Designing a minibinder against the peptide chaperone PqqD

The target was the pyrroloquinoline quinone biosynthesis peptide chaperone PqqD from Myxococcota: MTGHARPKLAKKVRLRFDAREGKWMVLAPERGLFLNGSAKEIVDLCDGTRTEDELVRALAEAHGAPHDVVAKDVAGVLSELRARVLLEPGT

The starting binder had 73 residues: EEEFDEFEEEFEPEDRALVRALRRILRRNGLIVRFRPGANGLLIFEPLRGDPEFFFELMENNPEVRRAVRRAQ

Backbone model:
């Protein structure tokens, strides 16, 4: 658990397509990914104001979901974003 | 170039149609892009060949891309 990192999408990253169309795209100049609805919700909270644990708590409470299930989902999405350099460095 | 279309069976059924449509659009525009399934149902893509600025503009603004994404749901 990264108690001090506060995930933040990189400045060059764009979110394209809206909820009416059912899919969201995280797009950077040389890479990207399509999001499902739950992943989009996680990405929306990656604004640099929340630690990973704070993200998990907020989402688990909002959905009435088991904390450990949400923690796994959050960790997976953040891992993919980091592997593709879609978060600000050090976040 | 068609060698970069491996691992299609690893995609979720709804993603297979999207990947197929996007590959067609991208190839017509001179771009080779790798698609891979990611954790949590993410669908990852990165260009392997072609102009990255054109790739970015096409993915962001091209109406065929937008229609393909809409049809895939």
């Amino acid at each position: 658990m990264t108690g001090h990192a506060r995930p933040k999408l990189a400045k060059k990253v764009r979110l394209r397509f809206d909820a009416r169309e059912g899919k969201w795209m995280v797009l950077a100049p040389e890479r990207g990914l399509f999001l499902n609805g739950s992943a989009k919700e996680i990405v929306d909270l990656c604004d640099g104001t929340r630690t990973e644990d704070e993200l998990v708590r907020a989402l688990a409470e909002a959905h009435g979901a088991p904390h450990d299930v949400v923690a796994k989902d959050v960790a997976g999405v953040l891992s993919e974003l980091r592997a593709r350099v879609l978060l600000e460095p050090g976040t | 170039e068609e060698e970069f279309d491996e691992f299609e069976e690893e995609f979720e059924p709804e993603d297979r149609a999207l990947v197929r449509a996007l590959r067609r659009i991208l190839r017509r525009n001179g771009l080779i892009v790798r698609f891979r399934p990611g954790a949590n149902g993410l669908l990852i893509f990165e260009p392997l060949r072609g102009d990255p600025e054109f790739f970015f503009e096409l993915m962001e603004n091209n109406p065929e891309v937008r229609r393909a994404v809409r049809r895939a749901q």

The site centred on an exposed target strand, Gly32 to Leu35, which paired with the binder's second strand. On one side lay the target's Met25, Leu27 and Phe34, rimmed by charged residues; on the other, a target helix presented Asp73, Gly76, Val77, Glu80 and Arg84. Every structure was computed, and every verdict on binding was a prediction from a modelled interface, never a measurement. Each design was built from and compared with the best so far, the reference.

Design 1. We began with Leu22→Val in the binder's first helix, where leucine rested against the target's Phe34. The prediction was that binding fell sharply. No reliable complex emerged. Valine is shorter and less comfortable in a helix, so it may have left the aromatic ring poorly covered.

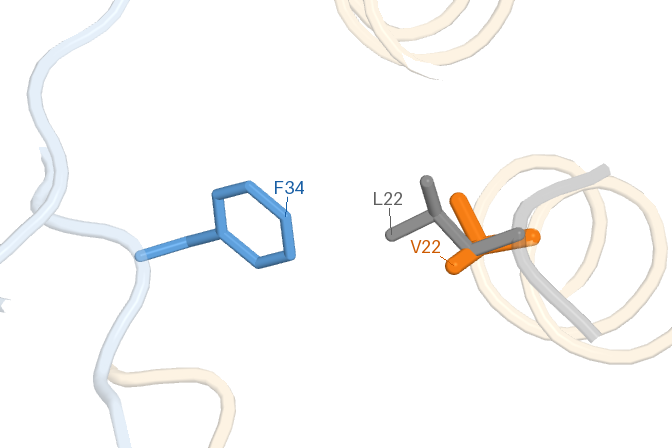
Leu22→Val beside the target's Phe34, with the old side chain in gray, the new one in orange and the target in blue. Dashes in these pictures mark polar contacts in a single prediction; some don't hold up in repeat predictions, and the text doesn't count them.

Design 2. Next came Ile44→Tyr, Glu46→His and Arg66→Phe. The binder's Ile44 had touched the target's Arg84, Glu46 had touched Arg31, and Arg66 had formed a salt bridge with Glu21. With these swaps, the modelled complex appeared far less stable, and its arrangement was uncertain. Removing complementary charges may have hurt, but no swap could be blamed individually.

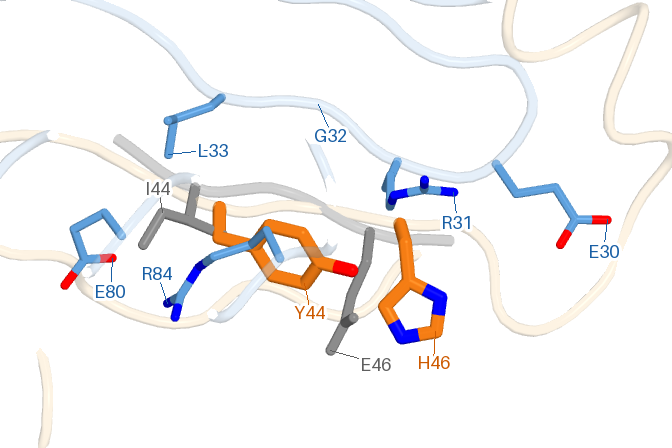
Ile44→Tyr and Glu46→His near the target's Arg31, Leu33, Glu80 and Arg84.

Design 3. Arg36→Met changed a residue in the binder's first strand that had no steady contact with the target. The swap was predicted to improve binding greatly, and this design became the reference. Methionine made no steady contact either, so the contacts did not explain the gain.

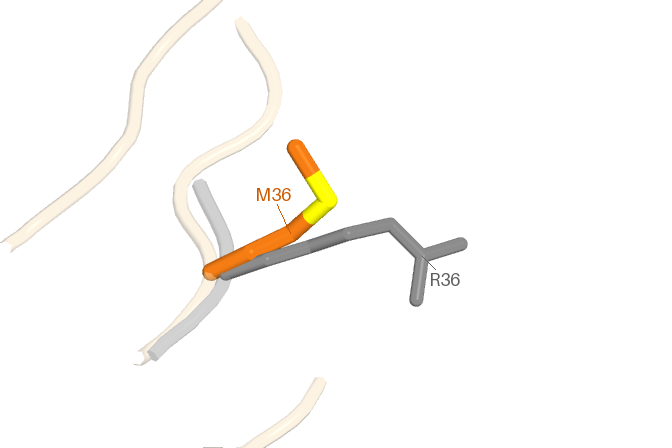
Arg36→Met, with no target residue close enough to draw.

Design 4. Ala39→Tyr sat in the same strand, where alanine nestled against the target's Gly76 and Glu80 and made a backbone hydrogen bond to Glu80. Versus the reference, this variant was predicted to be much the weaker binder. The model could not place it confidently. Glycine lets a partner approach a helix closely, probably leaving no room for a ring.

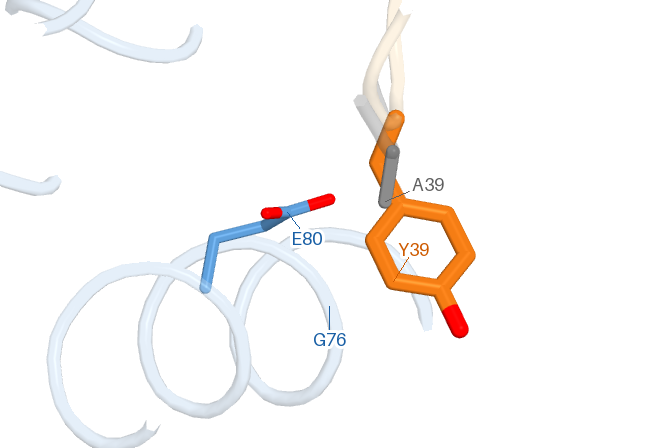
Ala39→Tyr facing the target's Gly76 and Glu80.

Design 5. Phe56→Arg, in the binder's second helix, replaced a ring lying across the target's Arg14, Leu27, Ala28 and Pro29. Here the computed call was that binding went down. Arginine lost Ala28 and brought its positive charge close to Arg14, while the binder's Phe55 and Met59 lost touch with Leu27. Repulsion and poorer hydrophobic cover were the likely costs.

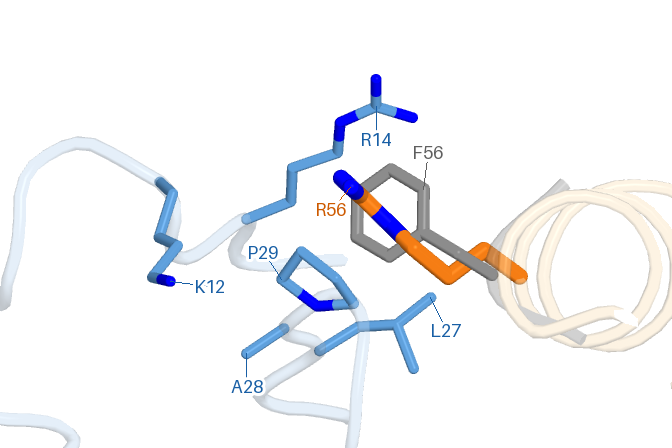
Phe56→Arg among the target's Arg14, Leu27, Ala28 and Pro29.

Design 6. Leu43→Ile lay in the binder's pairing strand, where leucine met the target's Phe34 through both side-chain packing and a backbone hydrogen bond. Carrying this swap, the complex was predicted to be far less stable, with no dependable binding mode. The two residues are isomers, which suggested that shape mattered: branching next to the backbone may have fitted badly.

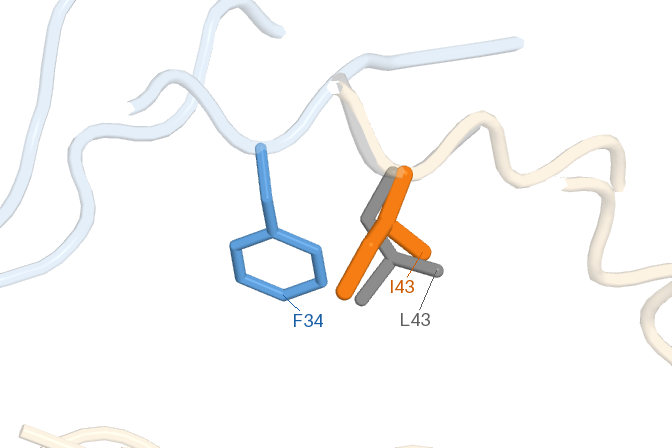
Leu43→Ile next to the target's Phe34.

Design 7. Pro47→Leu came at the end of that strand, where proline touched the target's Glu30. It improved predicted binding and joined Met36 in the reference. Leucine kept the contact and added a backbone hydrogen bond to Glu30, while the binder's Phe45 reached Arg31 and Phe55 shifted from Leu27 to Pro29. Proline has no amide hydrogen to donate, so replacing it probably let the strand pairing extend.

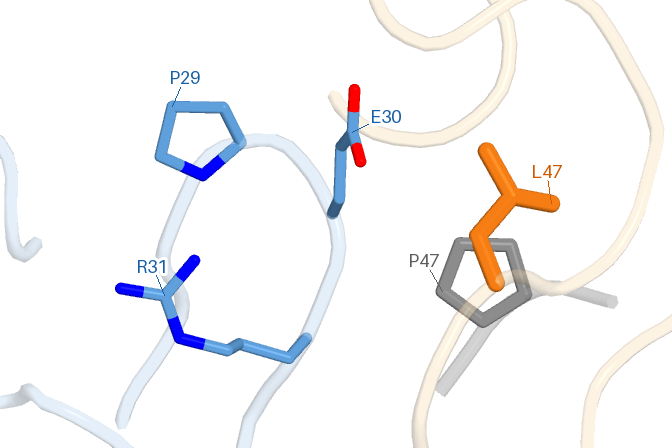
Pro47→Leu beside the target's Pro29, Glu30 and Arg31.

Design 8. Phe45→Tyr added a hydroxyl at the centre of the binder's pairing strand. Phenylalanine had contacted the target's Met25, Leu27 and Arg31 through Phe34, with a backbone hydrogen bond to Gly32. Against the reference, the variant was probably a far weaker binder. Tyrosine kept the hydrogen bond but lost Met25, and the binder's Phe55 left Pro29. The greasy pocket seemed ill suited to a polar tip.

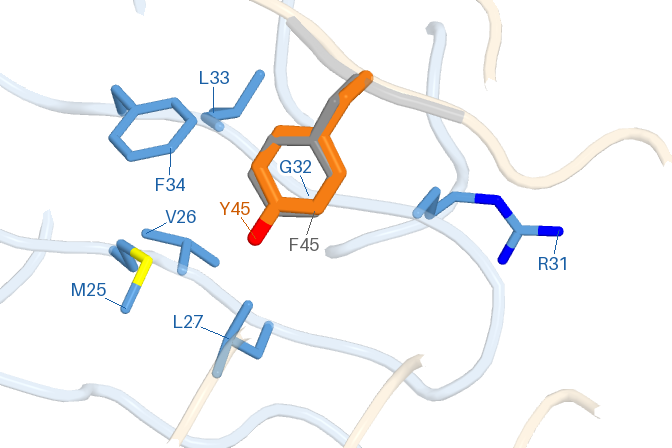
Phe45→Tyr amid the target's Met25, Leu27, Gly32 and Phe34.

Design 9. This design combined Asp15→Phe, Ala39→Met and Leu43→Glu. The binder's Asp15 had formed a salt bridge with the target's Lys23, Ala39 had faced Gly76 and Glu80, and Leu43 had paired with Phe34. The forecast for binding was steeply down, and no convincing complex formed. A lost charge pair, crowding at the helix or a carboxylate against Phe34 could each have contributed.

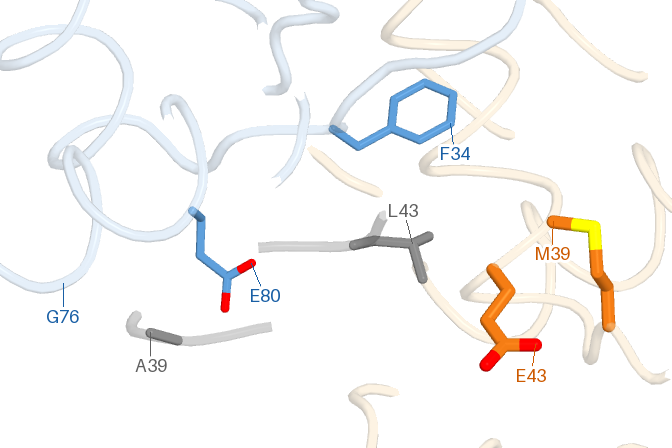
Ala39→Met and Leu43→Glu, laid onto the earlier design's pose, with the target's Phe34, Gly76 and Glu80.

Design 10. Glu1→Asp, Phe4→Gly and Phe11→Leu all fell in the binder's N-terminal loop, where none of the old residues steadily touched the target. With them, the modelled complex appeared more stable, and all three entered the reference. The new residues stayed off the interface too. Elsewhere, the binder's Glu60 gained packing against the target's Arg14, and Arg70 lost a salt bridge to Asp18. Neither clearly explained the gain, and no single swap could take credit.

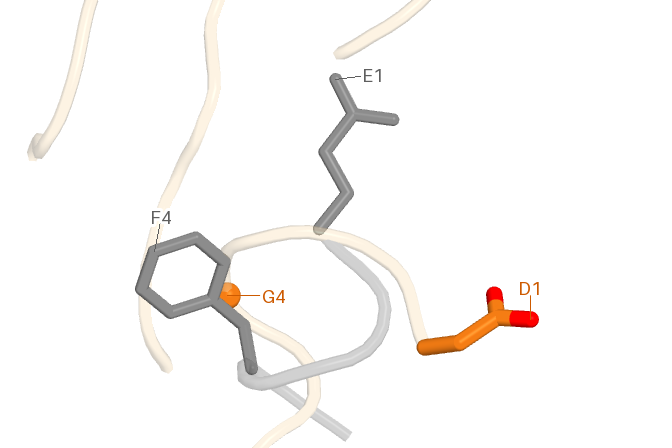
Glu1→Asp and Phe4→Gly, with the old binder laid onto the new pose and no target residue near enough to draw.

Design 11. Leu18→Tyr returned to the binder's first helix, where leucine touched the target's Phe34. It greatly weakened predicted binding. Tyrosine kept Phe34, reached Glu21 and Lys23, and hydrogen-bonded to the target's Asp18, but the binder's Val69 lost Phe34 and Arg70 lost packing on Glu21. The larger ring may have won its contacts by displacing the third helix.

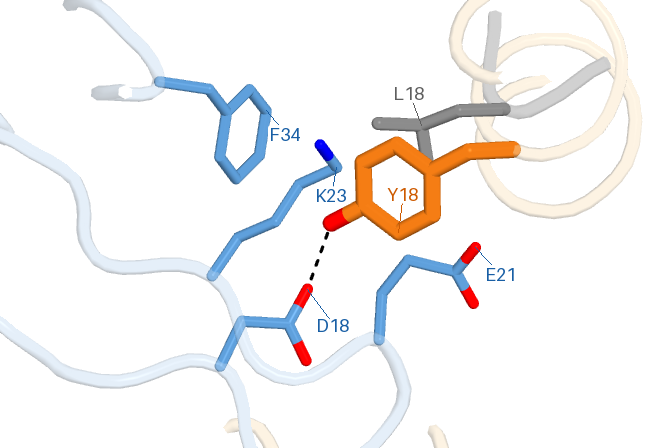
Leu18→Tyr with the target's Asp18, Glu21, Lys23 and Phe34.

Design 12. Here Phe45→Tyr came with Glu60→Asp and Gln73→His. The binder's Phe45 had filled the pocket by the target's Met25 and Leu27, Glu60 had touched Arg16 and formed a salt bridge with Arg14, and Gln73 had grazed Glu21 through Lys23. Versus the reference, the variant was expected to bind far more weakly. Its placement was unreliable. Given design 8, tyrosine might have sufficed, though the shorter aspartate could also have struggled to reach Arg14.

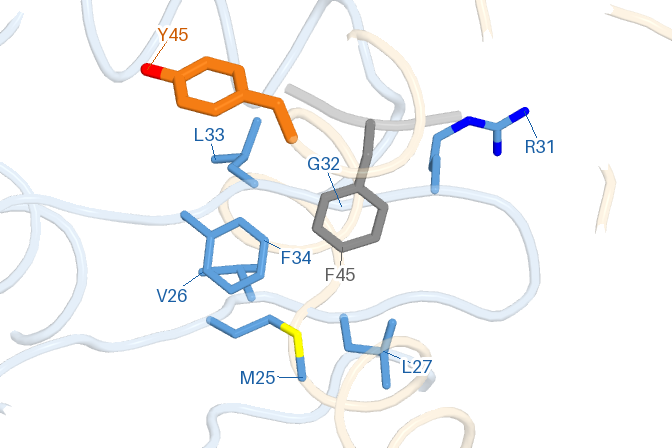
Phe45→Tyr, laid onto the earlier design's pose, near the target's Met25, Leu27 and Phe34.

Design 13. Leu43→Met, Glu46→Arg and Phe55→Leu replaced binder residues that touched, respectively, the target's Phe34, its Arg31, and its Pro29 and Glu30. The computed verdict was a large drop in binding. Met43 and Arg46 kept the old contacts, but Leu55 lost Pro29. That loss, or placing a positive charge beside Arg31, may have mattered; the effects could not be separated.

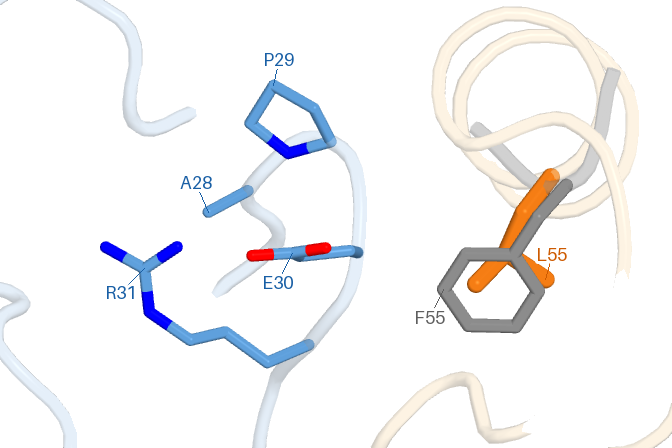
Phe55→Leu beside the target's Pro29 and Glu30.

Design 14. Phe45→Tyr was tried alone again, now with the altered N-terminal loop. Phenylalanine still sat among the target's Met25, Leu27 and Phe34. Carrying tyrosine, the complex was predicted to be much less stable, and this time the model found no trustworthy arrangement. That supported the inference that the pocket disfavored a hydroxyl.

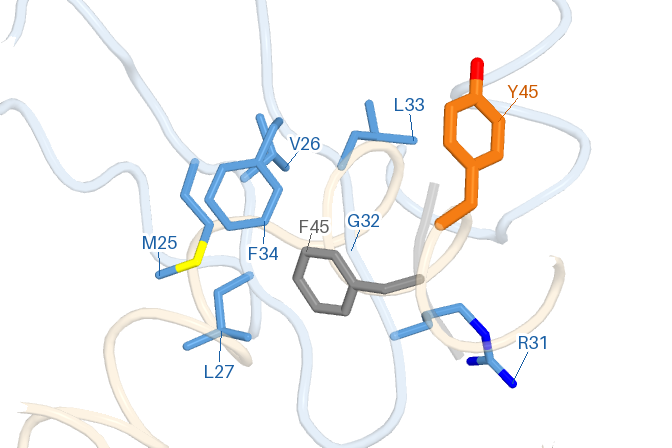
Phe45→Tyr, overlaid on the earlier design's pose, with the target's Met25, Leu27, Gly32 and Phe34.

Design 15. Phe55→Ala removed a ring from the binder's second helix that had rested on the target's Pro29 and Glu30. The swap was predicted to weaken binding severely. Alanine only brushed Pro29, and a new salt bridge from the binder's Glu46 to Arg84 did not compensate. Aromatic rings stack well on proline, and since leucine had also lost this contact, the ring probably mattered.

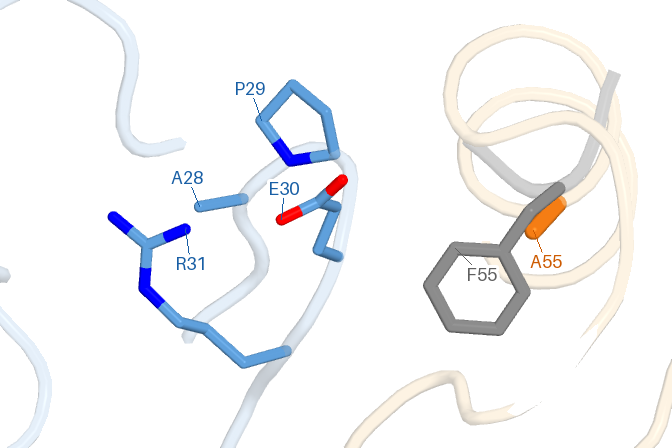
Phe55→Ala facing the target's Pro29 and Glu30.

Design 16. Leu47→Met revisited the end of the binder's pairing strand, where leucine packed against and hydrogen-bonded to the target's Glu30. The variant was probably about as good a binder as the reference, which kept leucine. Methionine preserved both interactions, suggesting that the backbone amide mattered more here than the exact side chain.

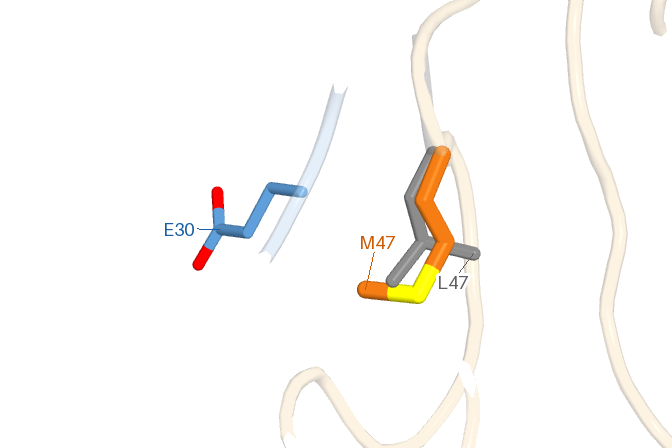
Leu47→Met next to the target's Glu30.

Design 17. Leu18→Glu, Ile44→Met and Phe56→Leu came together. The binder's Leu18 had touched the target's Phe34, Ile44 had touched Leu33 and Arg84, and Phe56 had spanned Arg14 and Leu27 through Pro29. Predicted binding went far down. Glu18 traded Phe34 for a salt bridge with Lys23, Met44 added Glu80, and Leu56 kept only Leu27; the binder's Phe45 also lost Met25. Together, the swaps seemed to sacrifice too much hydrophobic packing.

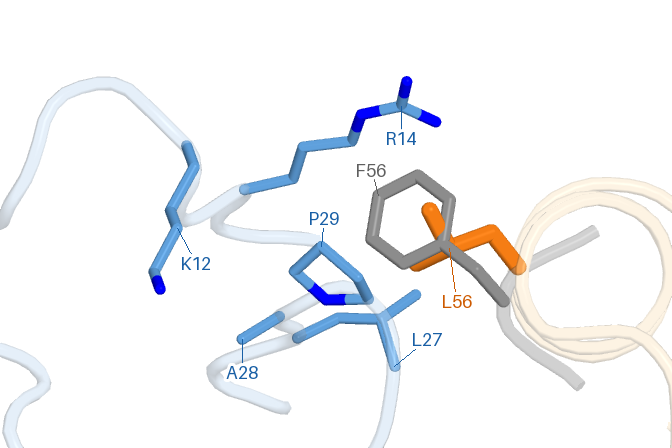
Phe56→Leu near the target's Arg14, Leu27, Ala28 and Pro29.

Design 18. Met59→Ile, Arg70→Tyr and Gln73→Glu lay toward the binder's C-terminus. Met59 had packed against the target's Met25 and Leu27, Arg70 had formed a salt bridge with Glu21, and Gln73 had skimmed Glu21 through Lys23. With these swaps, the modelled complex appeared far less stable. Ile59 kept its partners, Tyr70 exchanged the salt bridge for a hydrogen bond to the target's Asp18, and Glu73 grazed Glu21. Making the binder more negative beside this acidic patch was a plausible, though unisolated, cause.

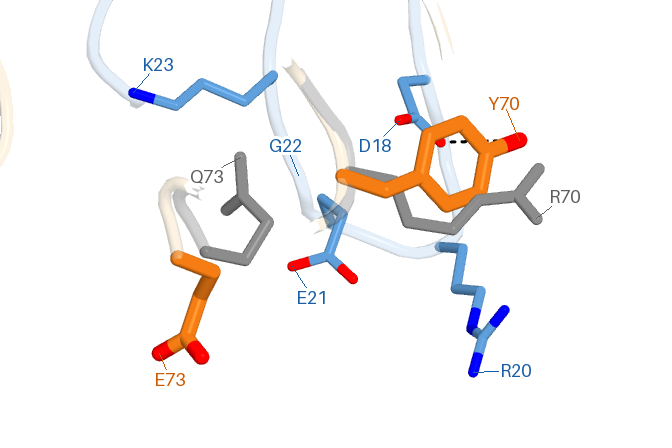
Arg70→Tyr and Gln73→Glu near the target's Asp18, Glu21 and Lys23.

The best overall was design 10, carrying Glu1→Asp, Phe4→Gly, Phe11→Leu, Arg36→Met and Pro47→Leu. Its interface was confidently modelled, and it was predicted to bind far better than the start.

Its sequence was: DEEGDEFEEELEPEDRALVRALRRILRRNGLIVRFMPGANGLLIFELLRGDPEFFFELMENNPEVRRAVRRAQ

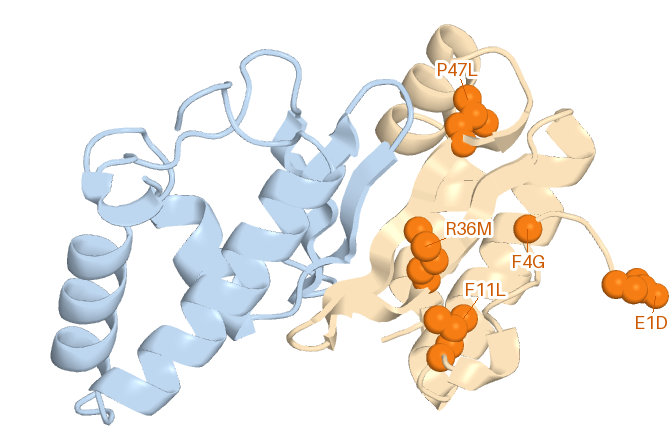
The final complex, with the target pale blue, the binder pale orange and the side chains that differ from the start as orange spheres.

So what did this target want? The predictions favored a binder strand hydrogen-bonded to the target's Phe34, Gly32 and Glu30, with leucine at 43, phenylalanine at 45, and leucine or methionine at 47. Around it, they favored binder leucines at 18 and 22 against the target's Phe34, phenylalanines at 55 and 56 over its Pro29 and Leu27, and a small alanine at 39 facing its Gly76. The binder's Glu60 and Arg70 complemented the target's Arg14 and Glu21, though neither was tested alone. Away from the interface, Met36 and the altered N-terminal loop were favored for reasons the contacts did not reveal.

The predictions argued against a hydroxyl at binder position 45, proline at 47, β-branching at 22 or 43, extra bulk at 18 or 39, loss of the ring at 55, and a positive charge at 56 beside the target's Arg14.